A surface of small, greasy side chains offers a binder room to settle but little to grip. The site on this target, a UmuC domain-containing protein from Alphaproteobacteria, posed that problem: an alanine-rich helical patch with tryptophan and tyrosine alongside and charged residues at its edges.

Target sequence: MAVTYRHIIYIYFPYLAASRIYRNAGPSGQPMVFVQSVNGVDRLVACCALACRYGLVAGMRLADARALCPTLHSHSHDAASDLADLHHLALWARRYSPLTGVDERANGIWMDVAGAEHLFGNVRGLMLDCARRLRRSGLRPRFAAAPTCGAAWALAHYARPGIHIVNQPII

Starting binder, 83 residues: EELKKTSSDGTTAYAKIDLENGKIIEIRLTIRKKKDDGLEKKTFKLDEDSEDYPTQFVQFYNFLHENFGSDFESIFRKLFSKL

In silico complex, binder last:
């Protein structure tokens, strides 16, 4: 008799806004940052992968970012487009489970895949299929599976790189 | 490295955090409950070689959530923002 596990998969898109720019305008090779003005100060809220390699991070003042990386290209933060992209991704994710949702605060989506894992061998197989398809679309997701959305969120955002799966039987 | 936080009900957590090469490898928590003055100690092993790493990480996350409610997210982000 098989033990049933609750698997919530959280998918984090650290470069969501940059991927949208590349999709619409093609690759640029230029470090990109996304900026929001708070109390009259322009600060980074997101970066592309290349900008992150130069040490540019969210929270940094735009002026400081320009000092570190004079060739950067800045864009105004577009929260509405990011949210729309997340909703489209959550709808797309319904190919794996009818129970999907958006975490708009954190550039993520989640899906409850309990009962669907066997279609891909196991939960790892499902996650690998999902990752392959997202990467073909130009996205760079980070994944985790856990018994709760909060735990999966914490793993996807803060754990060391890799695919992490935490199993607990359903009570 | 050390962190202390008191929740709204008076529960205090003291965390001693061991780092290796800028990565958290161990967290030792001491929780003092105001209500009964109880002490609870827990250790979470988060080194790269641990087979348990994701389980220990989730156990640490759950422990913070249980003891700090809505305040836990700011604690969690503060601990990991150094990375």
């Amino acid at each position: 008799m098989a033990v049933t596990y609750r698997h919530i998969i959280y998918i984090y898109f650290p470069y969501l806004a940059a991927s949208r720019i590349y999709r619409n305008a093609g690759p640029s090779g230029q470090p990109m940052v996304f900026v929001q003005s708070v109390n009259g100060v322009d600060r980074l809220v997101a970066c592309c992968a290349l900008a992150c390699r130069y040490g540019l991070v969210a929270g940094m003042r735009l002026a400081d970012a320009r000092a570190l990386c004079p060739t950067l290209h800045s864009h105004s933060h577009d929260a509405a487009s990011d949210l729309a992209d997340l909703h489209h991704l959550a709808l797309w994710a319904r190919r794996y489970s009818p129970l999907t949702g958006v975490d708009e605060r954190a550039n993520g989506i989640w899906m409850d895949v309990a009962g669907a894992e066997h279609l891909f061998g196991n939960v790892r197989g499902l996650m690998l299929d999902c990752a392959r398809r997202l990467r073909r679309s130009g996205l760079r997701p980070r994944f985790a599976a856990a018994p709760t959305c909060g735990a999966a969120w914490a793993l996807a955002h803060y754990a060391r790189p890799g695919i992490h799966i935490v199993n607990q039987p359903i009570i | 490295e050390e962190l202390k936080k008191t929740s709204s009900d008076g529960t205090t957590a003291y965390a001693k955090i061991d780092l290796e090469n800028g990565k958290i490898i161990e967290i030792r928590l001491t929780i003092r409950k105001k209500k009964d003055d109880g002490l609870e100690k827990k250790t979470f092993k988060l080194d790269e070689d641990s087979e348990d790493y994701p389980t220990q990480f989730v156990q640490f996350y759950n422990f913070l959530h249980e003891n700090f409610g809505s305040d836990f997210e700011s604690i969690f982000r503060k601990l990991f923002s150094k990375l």

The binder's first helix laid Y53, F57, V58 and Y61 across the patch, while its second reached the target's W153 and Y158. All structures and outcomes here were computed from models of the interface, and none was measured. Each variant was built on the best design so far, the baseline, and compared with it. Mutations always refer to the binder.

The first variant combined Y53D and F57D. Y53 had rested against the target's A159, R160 and H164, hydrogen bonding to the R160 backbone, while F57 had covered A154, L155, Y158 and A159. Predicted binding was far weaker, and no reliable pose emerged. Short, charged aspartates were probably poor substitutes for rings on a largely nonpolar surface.

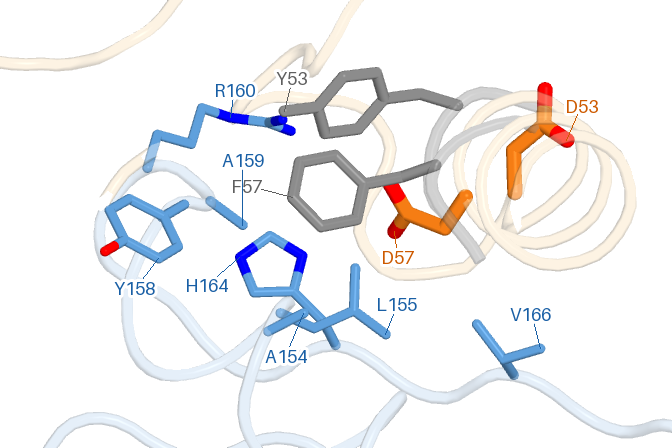
F57D and Y53D near target A154, L155, Y158 and R160, with old side chains gray, new ones orange and target residues blue. Each close-up shows one of several predicted models, with close polar atoms joined by dashes; the text follows the consensus of the predictions, so the two can differ.

Y53N came with V58A and E73P. V58 had nestled against the target's A151, L155 and V166, and E73 had touched W153 and formed a salt bridge with R105. This combination was predicted to be very damaging and left the pose uncertain. Smaller side chains may have stripped away packing, and proline may have disturbed the second helix.

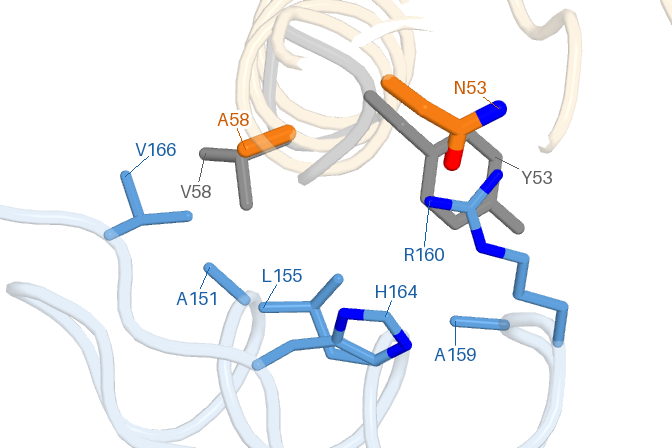
Y53N and V58A, overlaid on the earlier pose, near target A151, L155, R160 and H164.

Next came S50E, P54S and Y61W. S50 had grazed the target's R160, P54 had leaned on H164, and Y61 had covered G150, A151, W153 and A154. Predicted binding was essentially unchanged, so the baseline stayed. E50 brushed the region around R160, S54 hydrogen bonded to H164, and W61 kept the tyrosine's partners except W153.

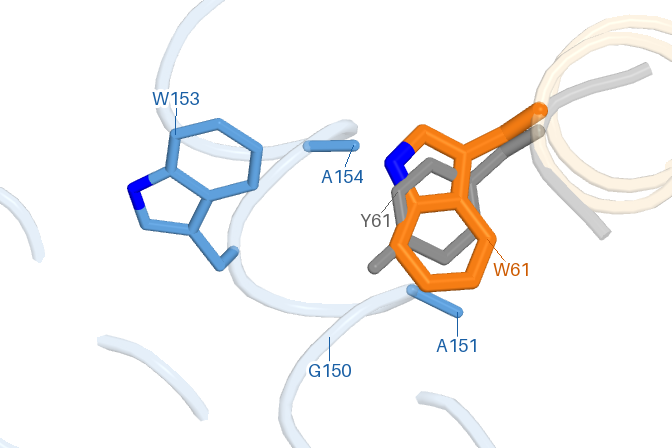
Y61W beside target G150, A151, W153 and A154.

F57M and Y61Q replaced two rings over the target's A154, while R77K altered a residue lying against Y158 and near the like-charged R105. The variant was predicted to bind much worse, with no dependable pose. Flexible chains, one of them polar, may have covered the patch less well than flat rings.

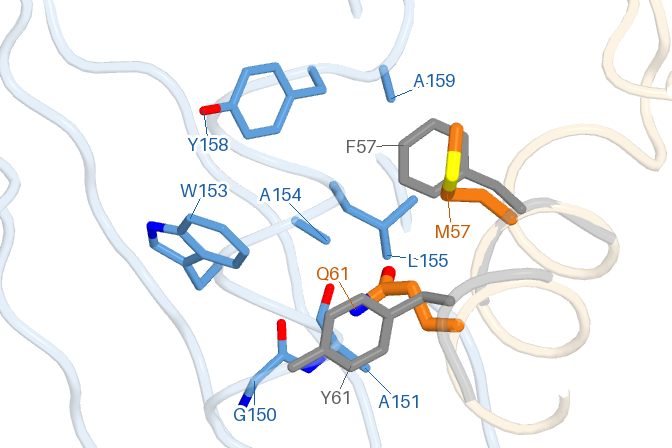
Y61Q and F57M, overlaid on the earlier pose, near target G150, A154 and Y158.

R77K was then paired with P54A, at the contact with the target's H164, and N21D, away from the interface. Predicted binding improved, and all three were carried forward. A54 still met H164, and K77 kept Y158 without the close approach to R105. Less repulsion could explain the gain, as could alanine's liking for helices.

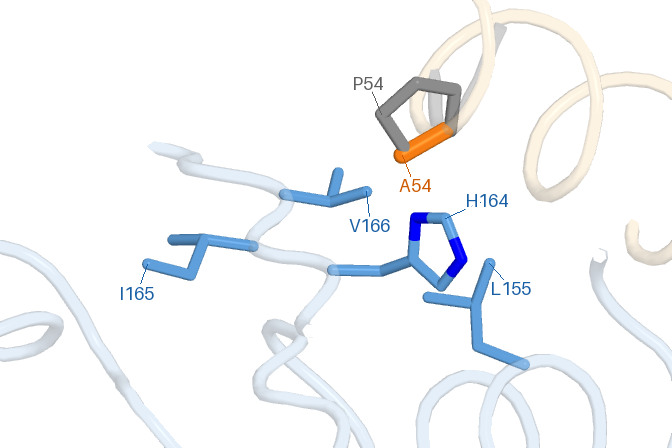
P54A near target L155, H164, I165 and V166.

D47A changed a loop residue that had skimmed the target's R160, while Y53E and V58Q changed the residues against H164 and V166. Predicted binding fell sharply, and the binder could not be placed with confidence. Glutamine was probably a poor match for valine's hydrophobic neighbors, though losing the tyrosine could have mattered as much.

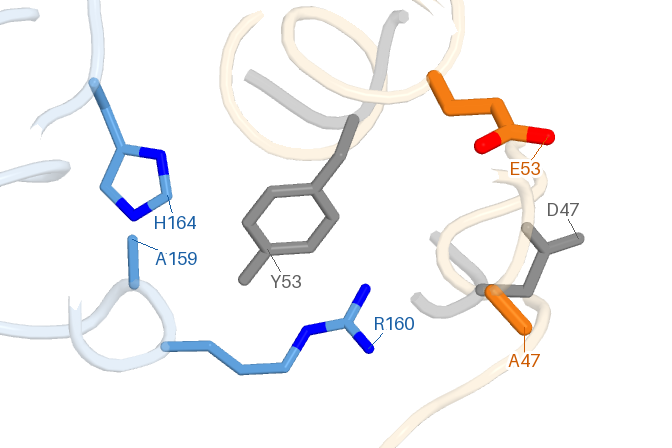
Y53E and D47A, overlaid on the earlier pose, near target A159, R160 and H164.

Another variant carried L39I, F60M and E73R. Neither L39 nor F60 had steady contact with the target, and E73 by now only grazed W153. This design was predicted to bind better and became the baseline. R73 formed a salt bridge with the target's D103 and lay against W153, which the binder's F76 also reached. Arginine suits an acid beside an aromatic ring, plausibly enough to offset the nearby R105, although the other mutations may have contributed.

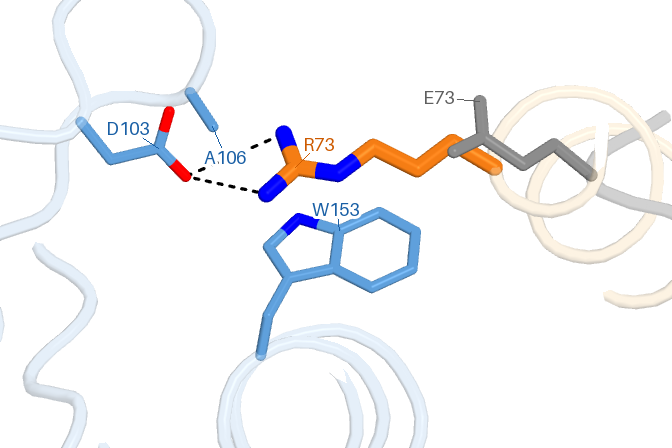
E73R with target D103, A106 and W153.

F57Y, V58M and F80M altered the ring over the target's L155, the valine beside it and a ring against Y158. Together they were predicted to be strongly damaging. Yet Y57 kept its partners and added a hydrogen bond to the Y158 backbone, and M80 still met Y158. M58 reached P147 but lost L155, hinting that a long chain fitted worse than compact valine.

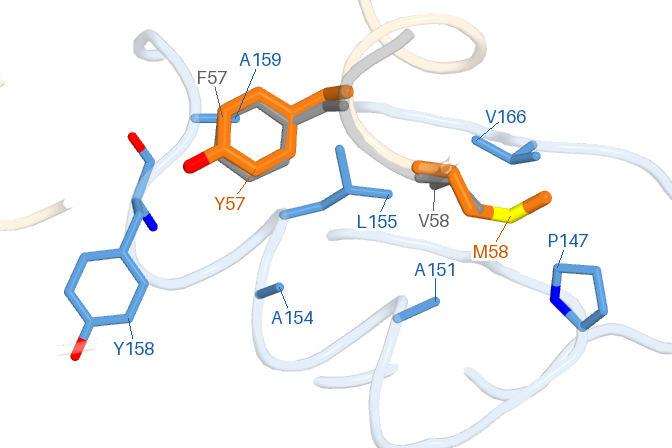
F57Y and V58M near target P147, A151, L155 and Y158.

Y53E and F57Y, both at rings touching the target's A159, were joined by N62L, where asparagine had brushed I170. Predicted binding was weaker. E53 made a salt bridge with R160 but gave up the tyrosine's packing and backbone hydrogen bond. Y57 bonded to the Y158 backbone but left A154 and L155, and neighboring contacts slipped too. The new polar interactions apparently did not repay the lost packing.

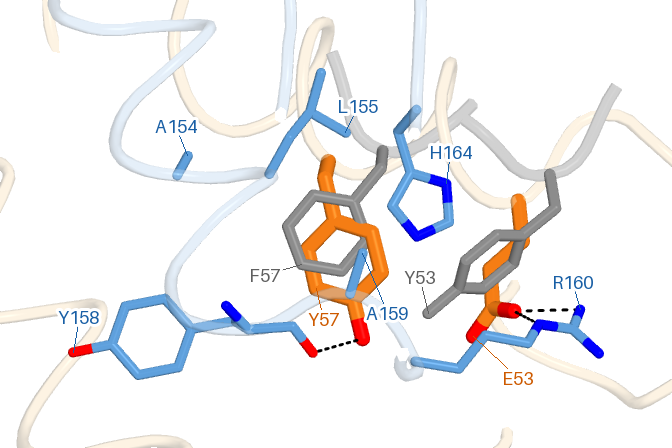
F57Y and Y53E near target L155, Y158, R160 and H164.

Y53Q, V58N and F80M changed residues that had met the target's R160, L155 and Y158, respectively. Predicted binding was greatly reduced, with no trustworthy pose. Amides give up favorable contact with water when buried, which may have been costly on these surfaces.

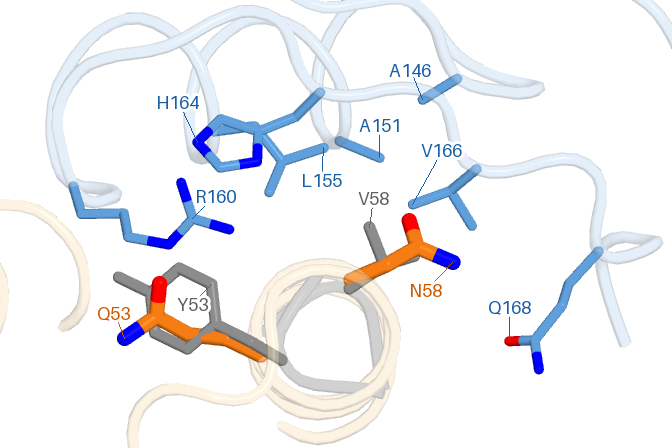
Y53Q and V58N, overlaid on the earlier pose, near target A151, L155, H164 and V166.

F57L and F80N replaced two rings that had touched the target's Y158, alongside Q59Y at a position without steady contact. The variant was predicted to bind worse. L57 retained only L155 and A159, while N80 stayed against Y158 and Y59 found no partner. Thinner coverage of Y158 was one possible cause, but no mutation was isolated.

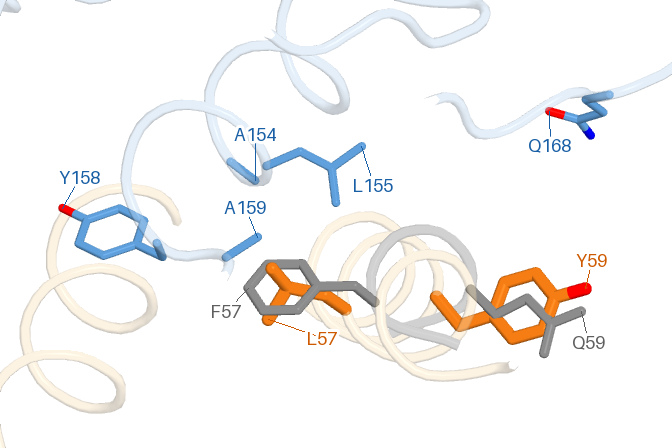
F57L and Q59Y near target L155, Y158, A159 and Q168.

Y53L was tried with F76M, where phenylalanine had spanned the target's W153, A154 and Y158. Predicted binding was much weaker, and the pose was unresolved. Both replacements were hydrophobic, suggesting that one or both positions needed a ring's shape as well as its greasiness.

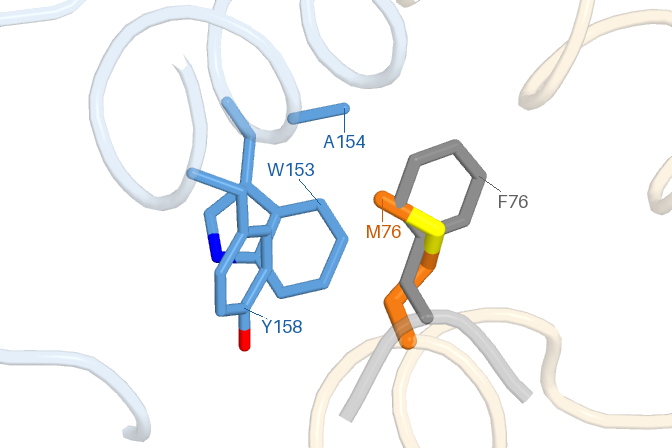
F76M beside target W153, A154 and Y158.

F57V shortened the side chain over the target's A154, L155, Y158 and A159, while K42E and F68L lay outside the interface. The set was predicted to be highly damaging. V57 reached only A154 and L155, and the binder's E48 and Y53 lost their packing against R160, with Y53's hydrogen bond moving to the Y158 backbone. Valine may have been too short, or the other mutations may have shifted the fold.

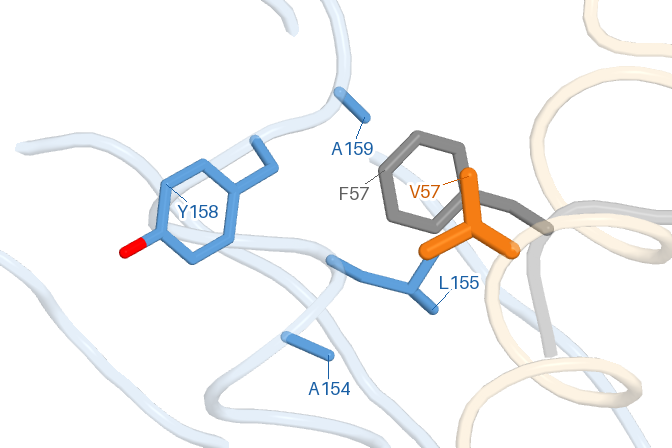
F57V beside target A154, L155, Y158 and A159.

E48I, Q59Y and E66Q followed. Only E48 had steadily engaged the target, lying against R160 and hydrogen bonding to it through the binder's backbone. Predicted binding was reduced. I48 kept both interactions, Y59 brushed Q168 and Y61 gained a hydrogen bond to the G150 backbone, so the contacts did not explain the loss. Removing negative charge near R160 might have contributed.

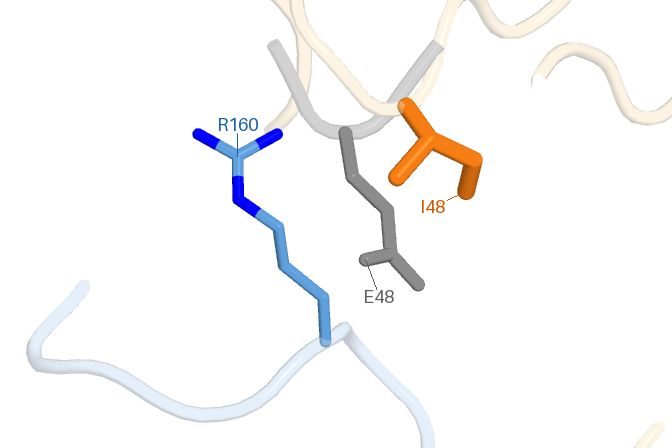
E48I beside target R160.

Y61W returned, this time with F72A. In this baseline, Y61 covered the target's G150, A151 and A154, and F72 touched W153. The pair was predicted to be advantageous and was kept. A72 lost contact, but W61 added W153 and the binder's K77 regained Y158. Removing the phenylalanine may have made room for tryptophan, which would fit the earlier neutral result with F72 present.

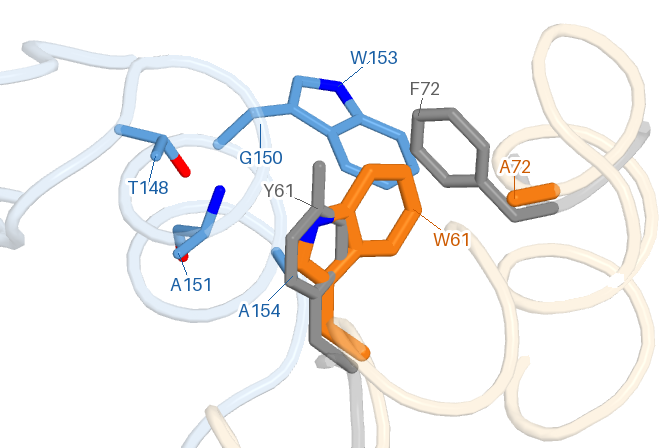
Y61W and F72A near target T148, G150, A151, W153 and A154.

F57L was revisited with S7A and T11S, two strand mutations away from the target. F57 still covered the target's A154, L155, Y158 and A159. Predicted binding was stronger, and all three were retained. L57 again touched only L155 and A159, so the contacts offered no clear reason. Its earlier companions may have caused the earlier loss, or the new background may have suited leucine better.

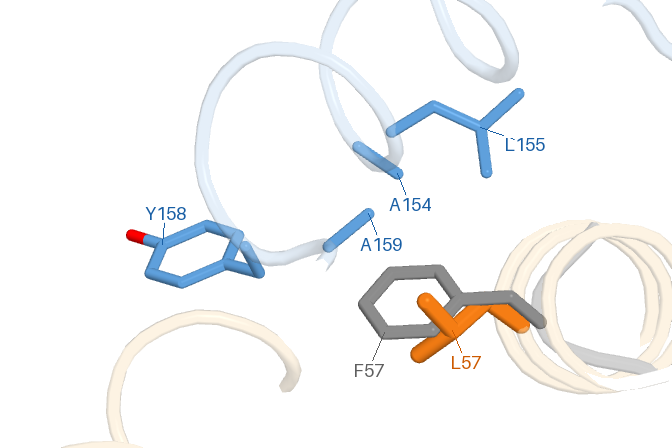
F57L beside target A154, L155, Y158 and A159.

That variant was the best overall, with a confidently modelled interface and far stronger predicted binding than the starting design.

Final binder: EELKKTASDGSTAYAKIDLEDGKIIEIRLTIRKKKDDGIEKKTFKLDEDSEDYATQLVQMWNFLHENFGSDARSIFKKLFSKL

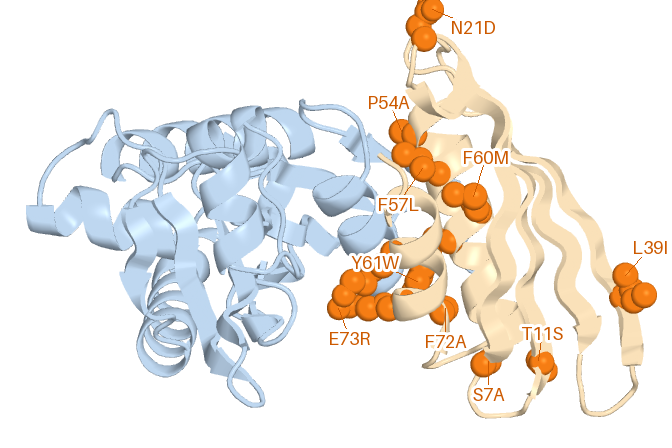
The final complex, with the target pale blue, the binder pale orange and side chains that differ from the start as orange spheres.

For this target, the predictions favor hydrophobic packing across the helical patch, with polar interactions at its edges. On the binder's first helix, that means tyrosine at 53 against the target's R160 and H164, leucine or phenylalanine at 57 over L155 and A159, and compact valine at 58. Position 61 suits a large ring over G150 and A151, with tryptophan favored alongside alanine at 72. On the second helix, they favor phenylalanines at 76 and 80 against the target's Y158, lysine at 77, and arginine at 73 to meet D103 and W153. In the loop, they favor keeping E48 beside R160.

The predictions argue against replacing Y53 or V58, putting charged or amide side chains on the central patch, and trading packing for a hydrogen bond or salt bridge. Since every variant changed several residues, these preferences remain inferences from combinations.